Redesigning a minibinder against a peptidyl-prolyl cis-trans isomerase

The binder covers a broad surface of its target, a peptidyl-prolyl cis-trans isomerase. That surface is made largely of loops and strands, mixes aromatic and aliphatic side chains with polar ones, and takes in part of a histidine-rich tail. The binder is a helical protein of 84 residues.

Target sequence: MQISKNSAVEFHYTLSEAGEQIESSVNDAPLSYIHGSEGMLPGLEKSLEGKAAGDKFSVTLEPSESYGERVDDLIQRIPLKHLQGDVKVWKPGMTAMVQSNQGRHQVTIVKVGRFNADCDLNHPFAGKTLTFDVEVVSVREATSEEVSHGHVHAEGGCGHSH

Starting binder sequence: QELSFEEFVDKYAKQFYYYFLFRANREGIPLTKEQRRELLEAFRSVAREFSEVFKNYSKEFIKRYLFFFFRLLLEEYKEVLKNQ

Structure prediction before any mutation:
């Protein structure tokens, strides 16, 4: 069965940038979505159209088709003492971690002052060309309920556990 | 081509929206069409309110604070979804 509108799709991915692996779903549960329901990255969904279970392919997405373009001027001054990393001296272009009350965030150093650094707060993948290595795990026609809800139902879906 | 202010803010709201959808899927947190529509509308509503309050401010000001605000909203919304 080929992926088309209202297909329920499961797939694995391995994400890389410039040949370097960043993350993968292969050792975890596959991702799932309903095709044509606007529930997946547009560029990735487009590349899955017409694919079938067992298909393996690579797609390289420009920023506009994935995590987005950089926002120039998304720069914040952060005290040097708050920057985390295994370095003695911070320099422009280095990546640092910043702990906030919302969790750890990766920032890119743009400029280093005496007590502060100007840091780029863009998502680390903003403006990057990303490669997805995809394996389609399963394709089926979504149920009318799944199409209505816009997501794949877990095993035992609505109405079968009666 | 230069986007209108509203178009500019909406474009960046969509980028954070799709980022959240992908991460939610990765974490096994399913979102219905209604929940996704509500989430996108929440980002757009914030963008419209922000645009109205700061309509005389520079695009650079808007970018800086809107992206920061969207990140905080994403973290809060993830916590709400985990509790459903």
């Amino acid at each position: 069965m080929q992926i088309s509108k209202n297909s329920a799709v499961e797939f694995h991915y391995t994400l890389s940038e410039a040949g370097e692996q960043i993350e993968s779903s292969v050792n975890d549960a596959p991702l799932s979505y309903i095709h044509g329901s606007e529930g997946m990255l547009p560029g990735l969904e487009k590349s899955l159209e017409g694919k079938a279970a067992g298909d393996k392919f690579s797609v390289t997405l420009e920023p506009s088709e994935s995590y987005g373009e950089r926002v120039d001027d998304l720069i914040q001054r952060i005290p040097l003492k708050h920057l985390q990393g295994d370095v003695k001296v911070w320099k422009p272009g280095m990546t640092a971690m910043v702990q906030s009350n919302q969790g750890r965030h990766q920032v890119t150093i743009v400029k280093v002052g005496r007590f502060n650094a100007d840091c780029d707060l863009n998502h680390p993948f903003a403006g990057k060309t990303l490669t997805f290595d995809v394996e389609v795990v399963s394709v089926r026609e979504a149920t009318s309920e799944e199409v209505s809800h816009g997501h794949v139902h877990a095993e035992g879906g609505c109405g079968h556990s009666h | 081509q230069e986007l209108s202010f509203e178009e500019f803010v909406d474009k960046y709201a969509k980028q954070f929206y799709y980022y959240f959808l992908f991460r939610a899927n990765r974490e096994g947190i399913p979102l219905t069409k209604e929940q996704r529509r509500e989430l996108l509308e929440a980002f757009r509503s914030v963008a419209r309110e922000f645009s109205e309050v700061f309509k005389n401010y520079s695009k650079e000001f808007i970018k800086r604070y809107l992206f920061f605000f969207f990140r905080l909203l994403l973290e809060e919304y993830k916590e709400v979804l985990k509790n459903q």

Every structure and effect described here is computed by modelling, and none is measured. Each trial edits the incumbent, meaning the best design so far, and is judged against it.

The first trial is Y19R+R26L, both in the binder's first helix. Y19 rests on target Y67 and H123, while R26 forms a salt bridge with target D28 and hydrogen bonds to Y13 and the S24 backbone. Engineered into the incumbent, the pair is predicted to loosen binding, and it is dropped. The variant has no reliable placement on the target. Losing either an aromatic ring or a polar network could be responsible.

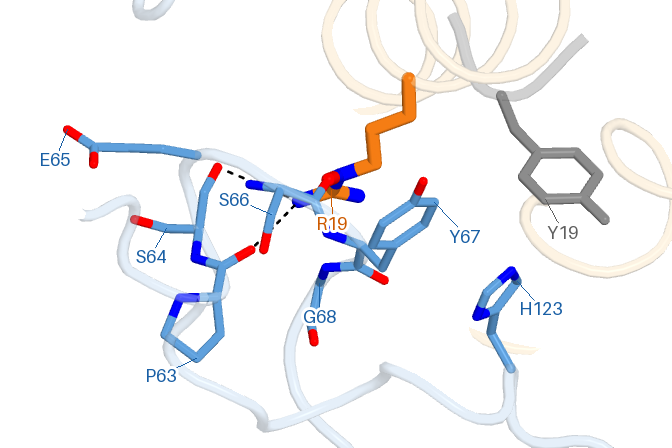
Y19R is shown near target Y67 and H123, with the old side chain gray, the new one orange and target residues blue. Dashes in these pictures mark polar contacts in a single prediction; some don't hold up in repeat predictions, and the text doesn't count them.

Next comes F67Y in the third helix, where the phenylalanine lies against target V71 and L74. The edit leaves predicted affinity about the same and is not kept. Tyrosine retains both contacts, reaches target L121, N122 and H123, and hydrogen bonds to the H123 backbone. The new bond may only repay the cost of taking a hydroxyl out of water.

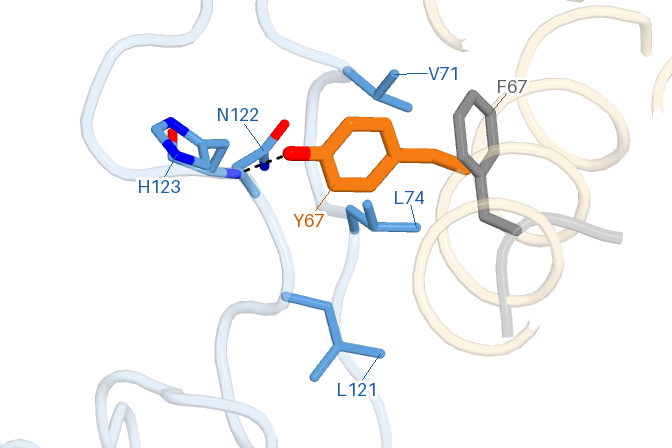
F67Y is shown with target V71, L74, L121, N122 and H123.

Q15Y replaces a first-helix glutamine that touches only G68 of the target. The variant gains predicted affinity and becomes the incumbent. Its tyrosine extends across target S66, Y67 and G68. Glycine leaves the backbone exposed, and a flat ring probably covers this stretch better than a flexible amide does.

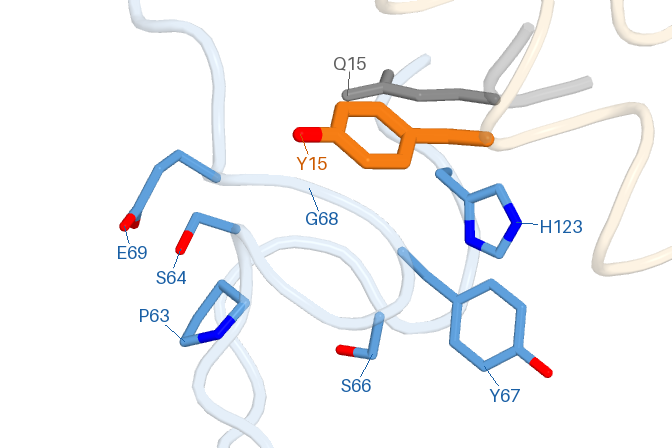
Q15Y is shown beside target S66, Y67 and G68.

Y19F+K63L alters the first and third helices. Binder Y19 now contacts target Y67, H123 and F125, whereas K63 merely grazes target L74. The model indicates impaired binding, so the incumbent stands. L63 meets target V71, but F19 keeps only target Y67. The hydroxyl may help seat the ring at position 19, although the second edit prevents a firm attribution.

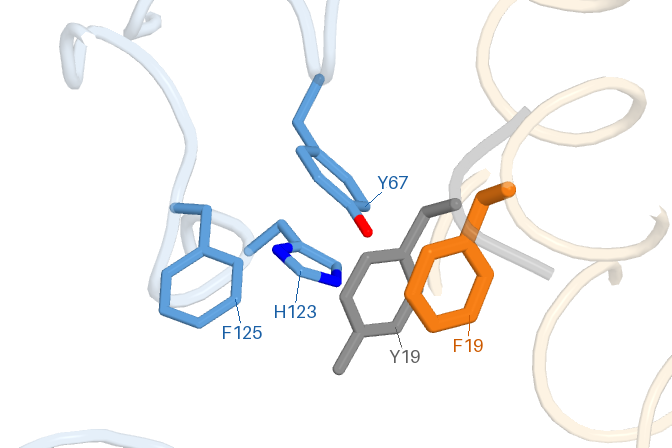
Y19F is shown with target Y67, H123 and F125.

Y65F+F67H changes two third-helix rings, which touch target Q76 and L74 respectively. In the incumbent, these edits are predicted to roughly preserve binding, and neither is adopted. F65 has no lasting contact. H67 lies against target V71, L74, N122 and H123 and bonds to the H123 backbone, as tyrosine did. Position 67 appears to accept several kinds of ring.

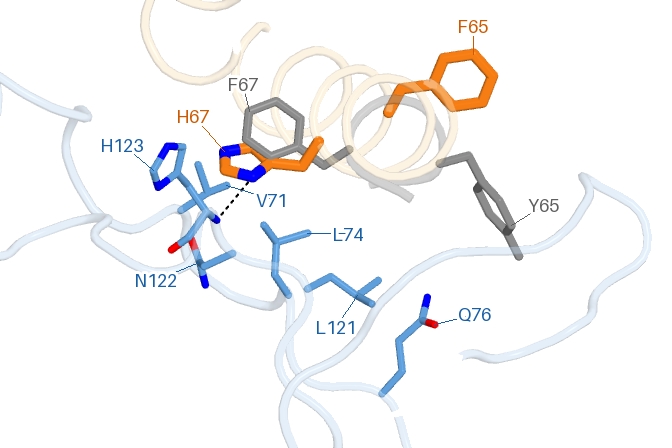
F67H and Y65F are shown with target V71, L74, Q76, N122 and H123.

In Y18V+Y65D, binder Y18 starts out against target M40, L41 and P42, and binder Y65 against target Q76. The pair lowers predicted affinity sharply and is discarded. No dependable bound structure emerges. Valine is probably too short to cover that hydrophobic patch, though the new charge at position 65 may also contribute.

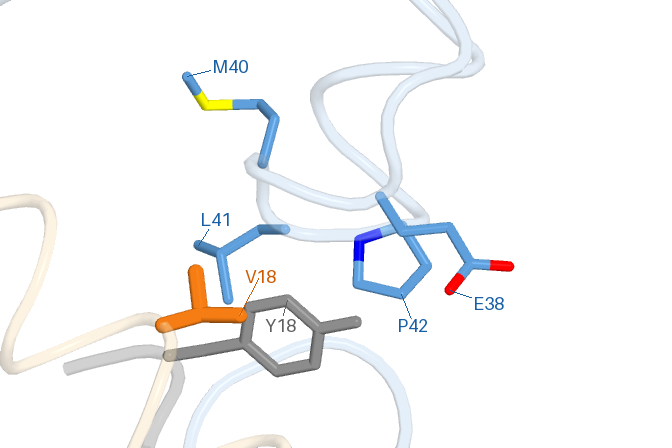
Y18V is shown beside target M40, L41 and P42.

Y18R+R36K changes the same tyrosine along with a second-helix arginine, which hydrogen bonds to the backbone of target S37 and G150. This variant suffers a large loss of predicted affinity and is rejected. Again the model cannot place the binder with confidence. Arginine is a poor chemical match for the hydrophobic patch, and lysine offers fewer hydrogen-bond donors than the arginine it replaces. Both Y18 replacements point to a need for the ring, but neither is tested alone.

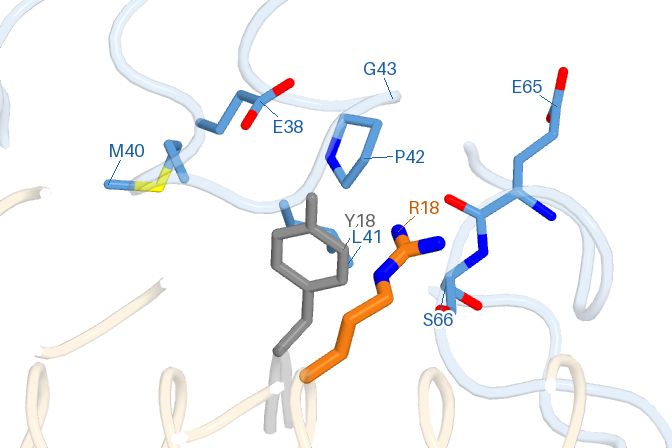
Y18R, overlaid on the earlier design's pose, is shown near target E38, M40, L41 and P42.

F16P+R71G removes two large side chains. Binder F16 touches target H123, and binder R71 lies on target L121 and bonds to the N122 backbone. The computed result is essentially unaltered binding, and the pair is set aside. Neither new residue holds a contact. Proline and glycine both tend to destabilize helices, so the tolerance is surprising. The lost contacts may matter little, or the edits may offset each other.

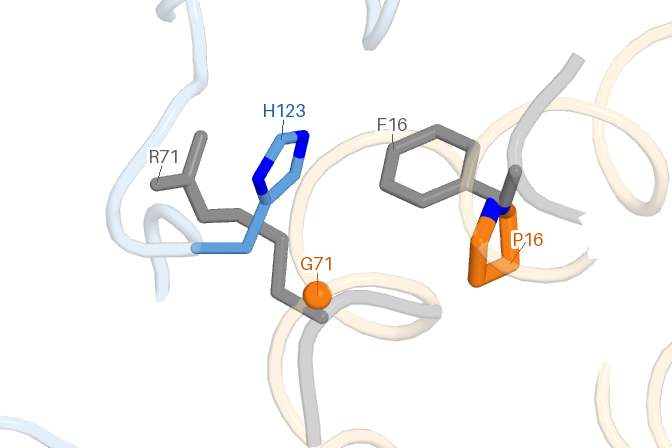
R71G and F16P are shown with target H123, the old binder being overlaid on the new pose.

F22W+E75K enlarges a first-helix ring nestled among target Y13, L31, M40 and F132, and reverses a third-helix charge beside target H105. Built into the incumbent, the edits are expected to leave binding much as it was, and they are not retained. W22 adds target F11 and L44 and a hydrogen bond to E23, while K75 only brushes target G103. The pocket seems to have room for a larger ring, with no net benefit in this pairing.

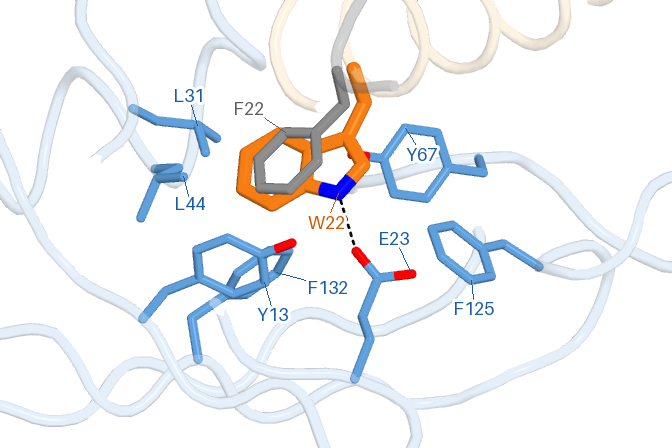
F22W is shown among target Y13, E23, L31, L44 and F132.

Y19V stands alone, replacing the binder ring that contacts target Y67, H123 and F125. It lowers predicted affinity, so tyrosine stays. The variant lacks a trustworthy bound pose. This trial isolates position 19, and together with the arginine and phenylalanine variants it suggests that the site depends on both the ring and the hydroxyl of tyrosine.

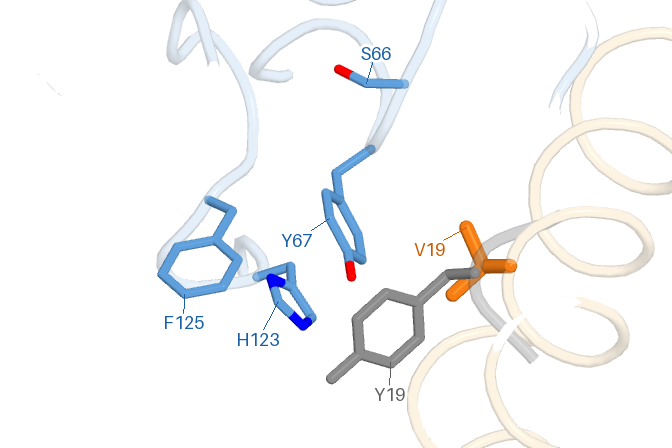
Y19V is shown with target Y67, H123 and F125.

R64Y replaces a third-helix arginine that bonds to the backbone of target D73 and leans on target L74. The variant roughly keeps its predicted affinity and is not carried forward. Tyrosine makes only glancing contact with target L74, Q76 and L121. The arginine's hydrogen bond therefore seems dispensable.

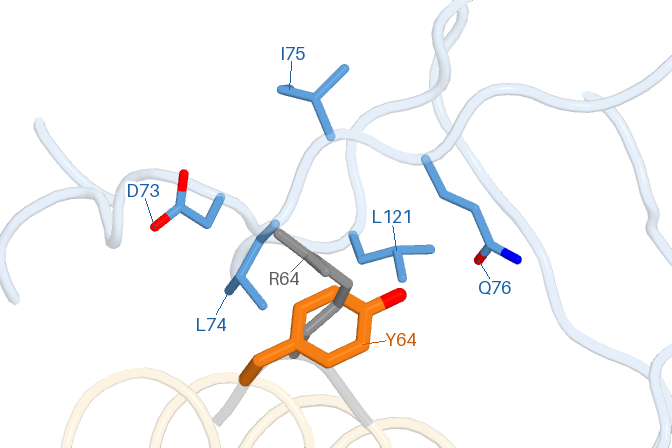
R64Y is shown near target D73, L74, Q76 and L121.

P30L+R71G combines an edit in the loop after the first helix with one seen earlier. Binder P30 touches H151 in the target's tail, and R71 contacts target L121 and N122. The model predicts improved binding, making this the incumbent. L30 lies on target H151 and V152 and bonds to H151 through its backbone, while G71 scarcely meets target R104 and H105. Unlike proline, leucine has a backbone NH to donate, which may help it pair with the tail. R71G previously appeared in a neutral pair, but that does not establish which edit helps here.

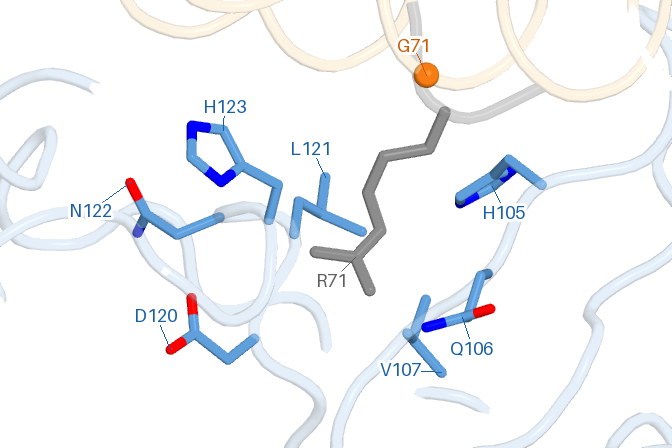
R71G is shown with target H105, L121, N122 and H123.

L30E+F67R puts charges at two hydrophobic binder positions. L30 rests on target H151 and V152, and F67 on target V71 and L74. Together the edits are predicted to weaken binding greatly, and both are rejected. E30 keeps the backbone bond to target H151 and trades packing on V152 for a bond to its backbone, while R67 touches the same residues as before. So similar a set of contacts does not explain the loss, though placing charge against nonpolar side chains is a plausible cost.

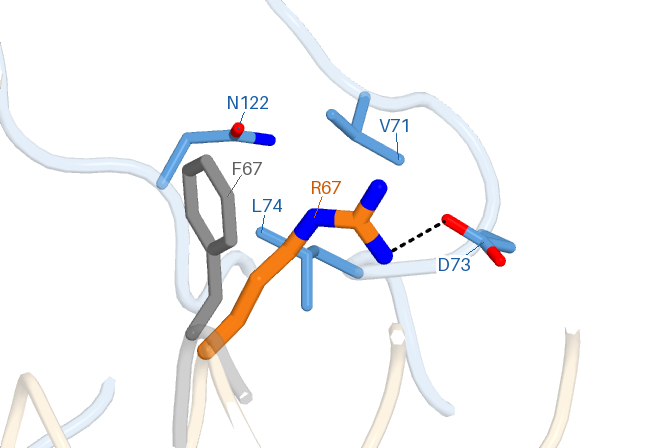
F67R is shown beside target V71 and L74.

F68I+K78L lies in the third helix. F68 contacts target Q102, H105 and L121, while K78 makes no lasting contact. The pair raises predicted affinity and joins the incumbent. I68 sits against target L74 and L121 and makes a backbone hydrogen bond to H105, and L78 remains clear of the target. A compact branched side chain may fit better between the two leucines, although an indirect effect of K78L cannot be excluded.

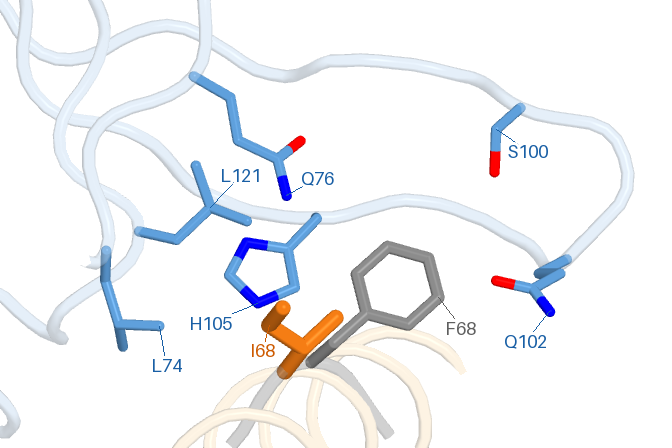
F68I is shown among target L74, Q102, H105 and L121.

In L31P+L72I, the binder's loop residue L31 only skims target G150 and H151, and its third-helix L72 lies along target Q102, G103, R104 and H105. The variant gains predicted affinity and takes over as incumbent. P31 still only skims the tail, and I72 keeps all its neighbours except R104. Elsewhere, binder F8 and Y12 meet target V71, and binder K11 forms a salt bridge with target E69. The local contacts do not explain the gain, but proline may stiffen the loop in a useful shape.

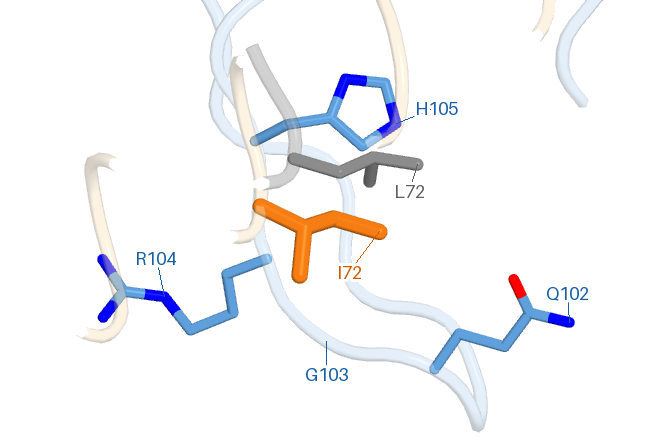
L72I is shown along target Q102, G103, R104 and H105.

F22Y+E75Q adds a hydroxyl to the binder ring now lying against target Y13, E23, Y67 and F125, and neutralizes a glutamate touching target M97 and R104. The model gives nearly unaltered binding, so the incumbent remains. Y22 hydrogen bonds to target Y13 and E23 but leaves Y67, while Q75 keeps both contacts. As at position 67, new hydrogen bonds bring no evident gain, perhaps because they replace bonds to water.

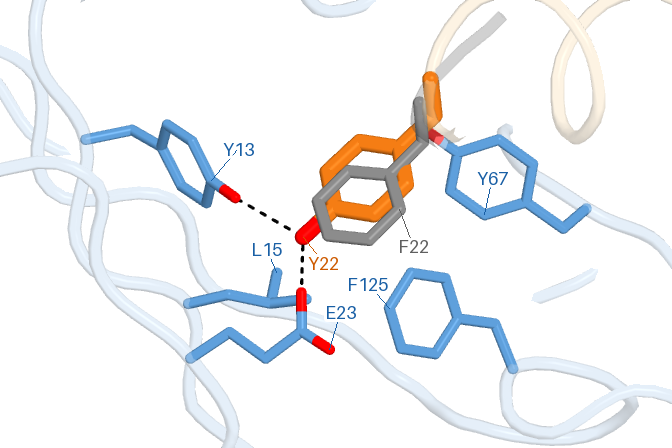
F22Y is shown with target Y13, E23, Y67 and F125.

The best design carries Q15Y+P30L+L31P+F68I+R71G+L72I+K78L. It is predicted to bind far better than the starting design, and its interface is modelled with confidence.

Final binder sequence: QELSFEEFVDKYAKYFYYYFLFRANREGILPTKEQRRELLEAFRSVAREFSEVFKNYSKEFIKRYLFIFFGILLEEYLEVLKNQ

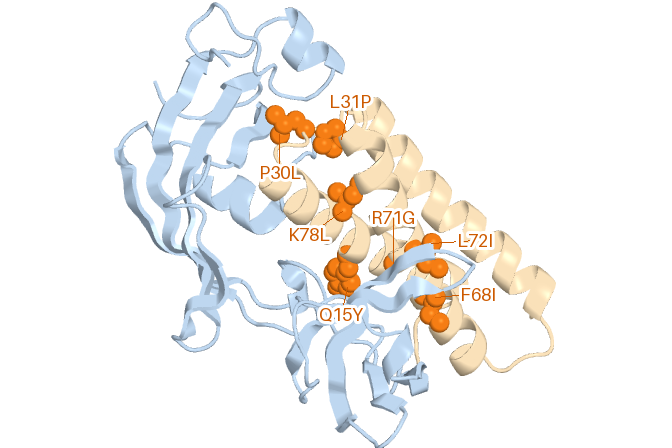
The final complex is shown with the target pale blue, the binder pale orange and the side chains that differ from the start as orange spheres.

The predictions favor a row of aromatic side chains on the binder's first helix: Y15 over target Y67 and G68, Y18 on target M40, L41 and P42, and Y19 against target H123 and F125. Binder position 22, beside target Y13, accepts phenylalanine, tyrosine or tryptophan. Binder R26 and R36 supply polar anchors to target D28 and the S37 and G150 backbone, and are best retained, though each is changed only alongside a tyrosine.

Elsewhere, the predictions favor leucine and proline at binder positions 30 and 31 beside the target's tail, an uncharged ring at 67 against target V71 and L74, and isoleucines at 68 and 72 near target L121 and H105. Much of this evidence comes from paired edits. Binder positions 64, 71 and 75 appear tolerant. The changes to avoid are replacing Y18 or Y19 and introducing charges at 30 and 67 together, and an extra hydrogen bond is not in itself a reason to expect tighter binding.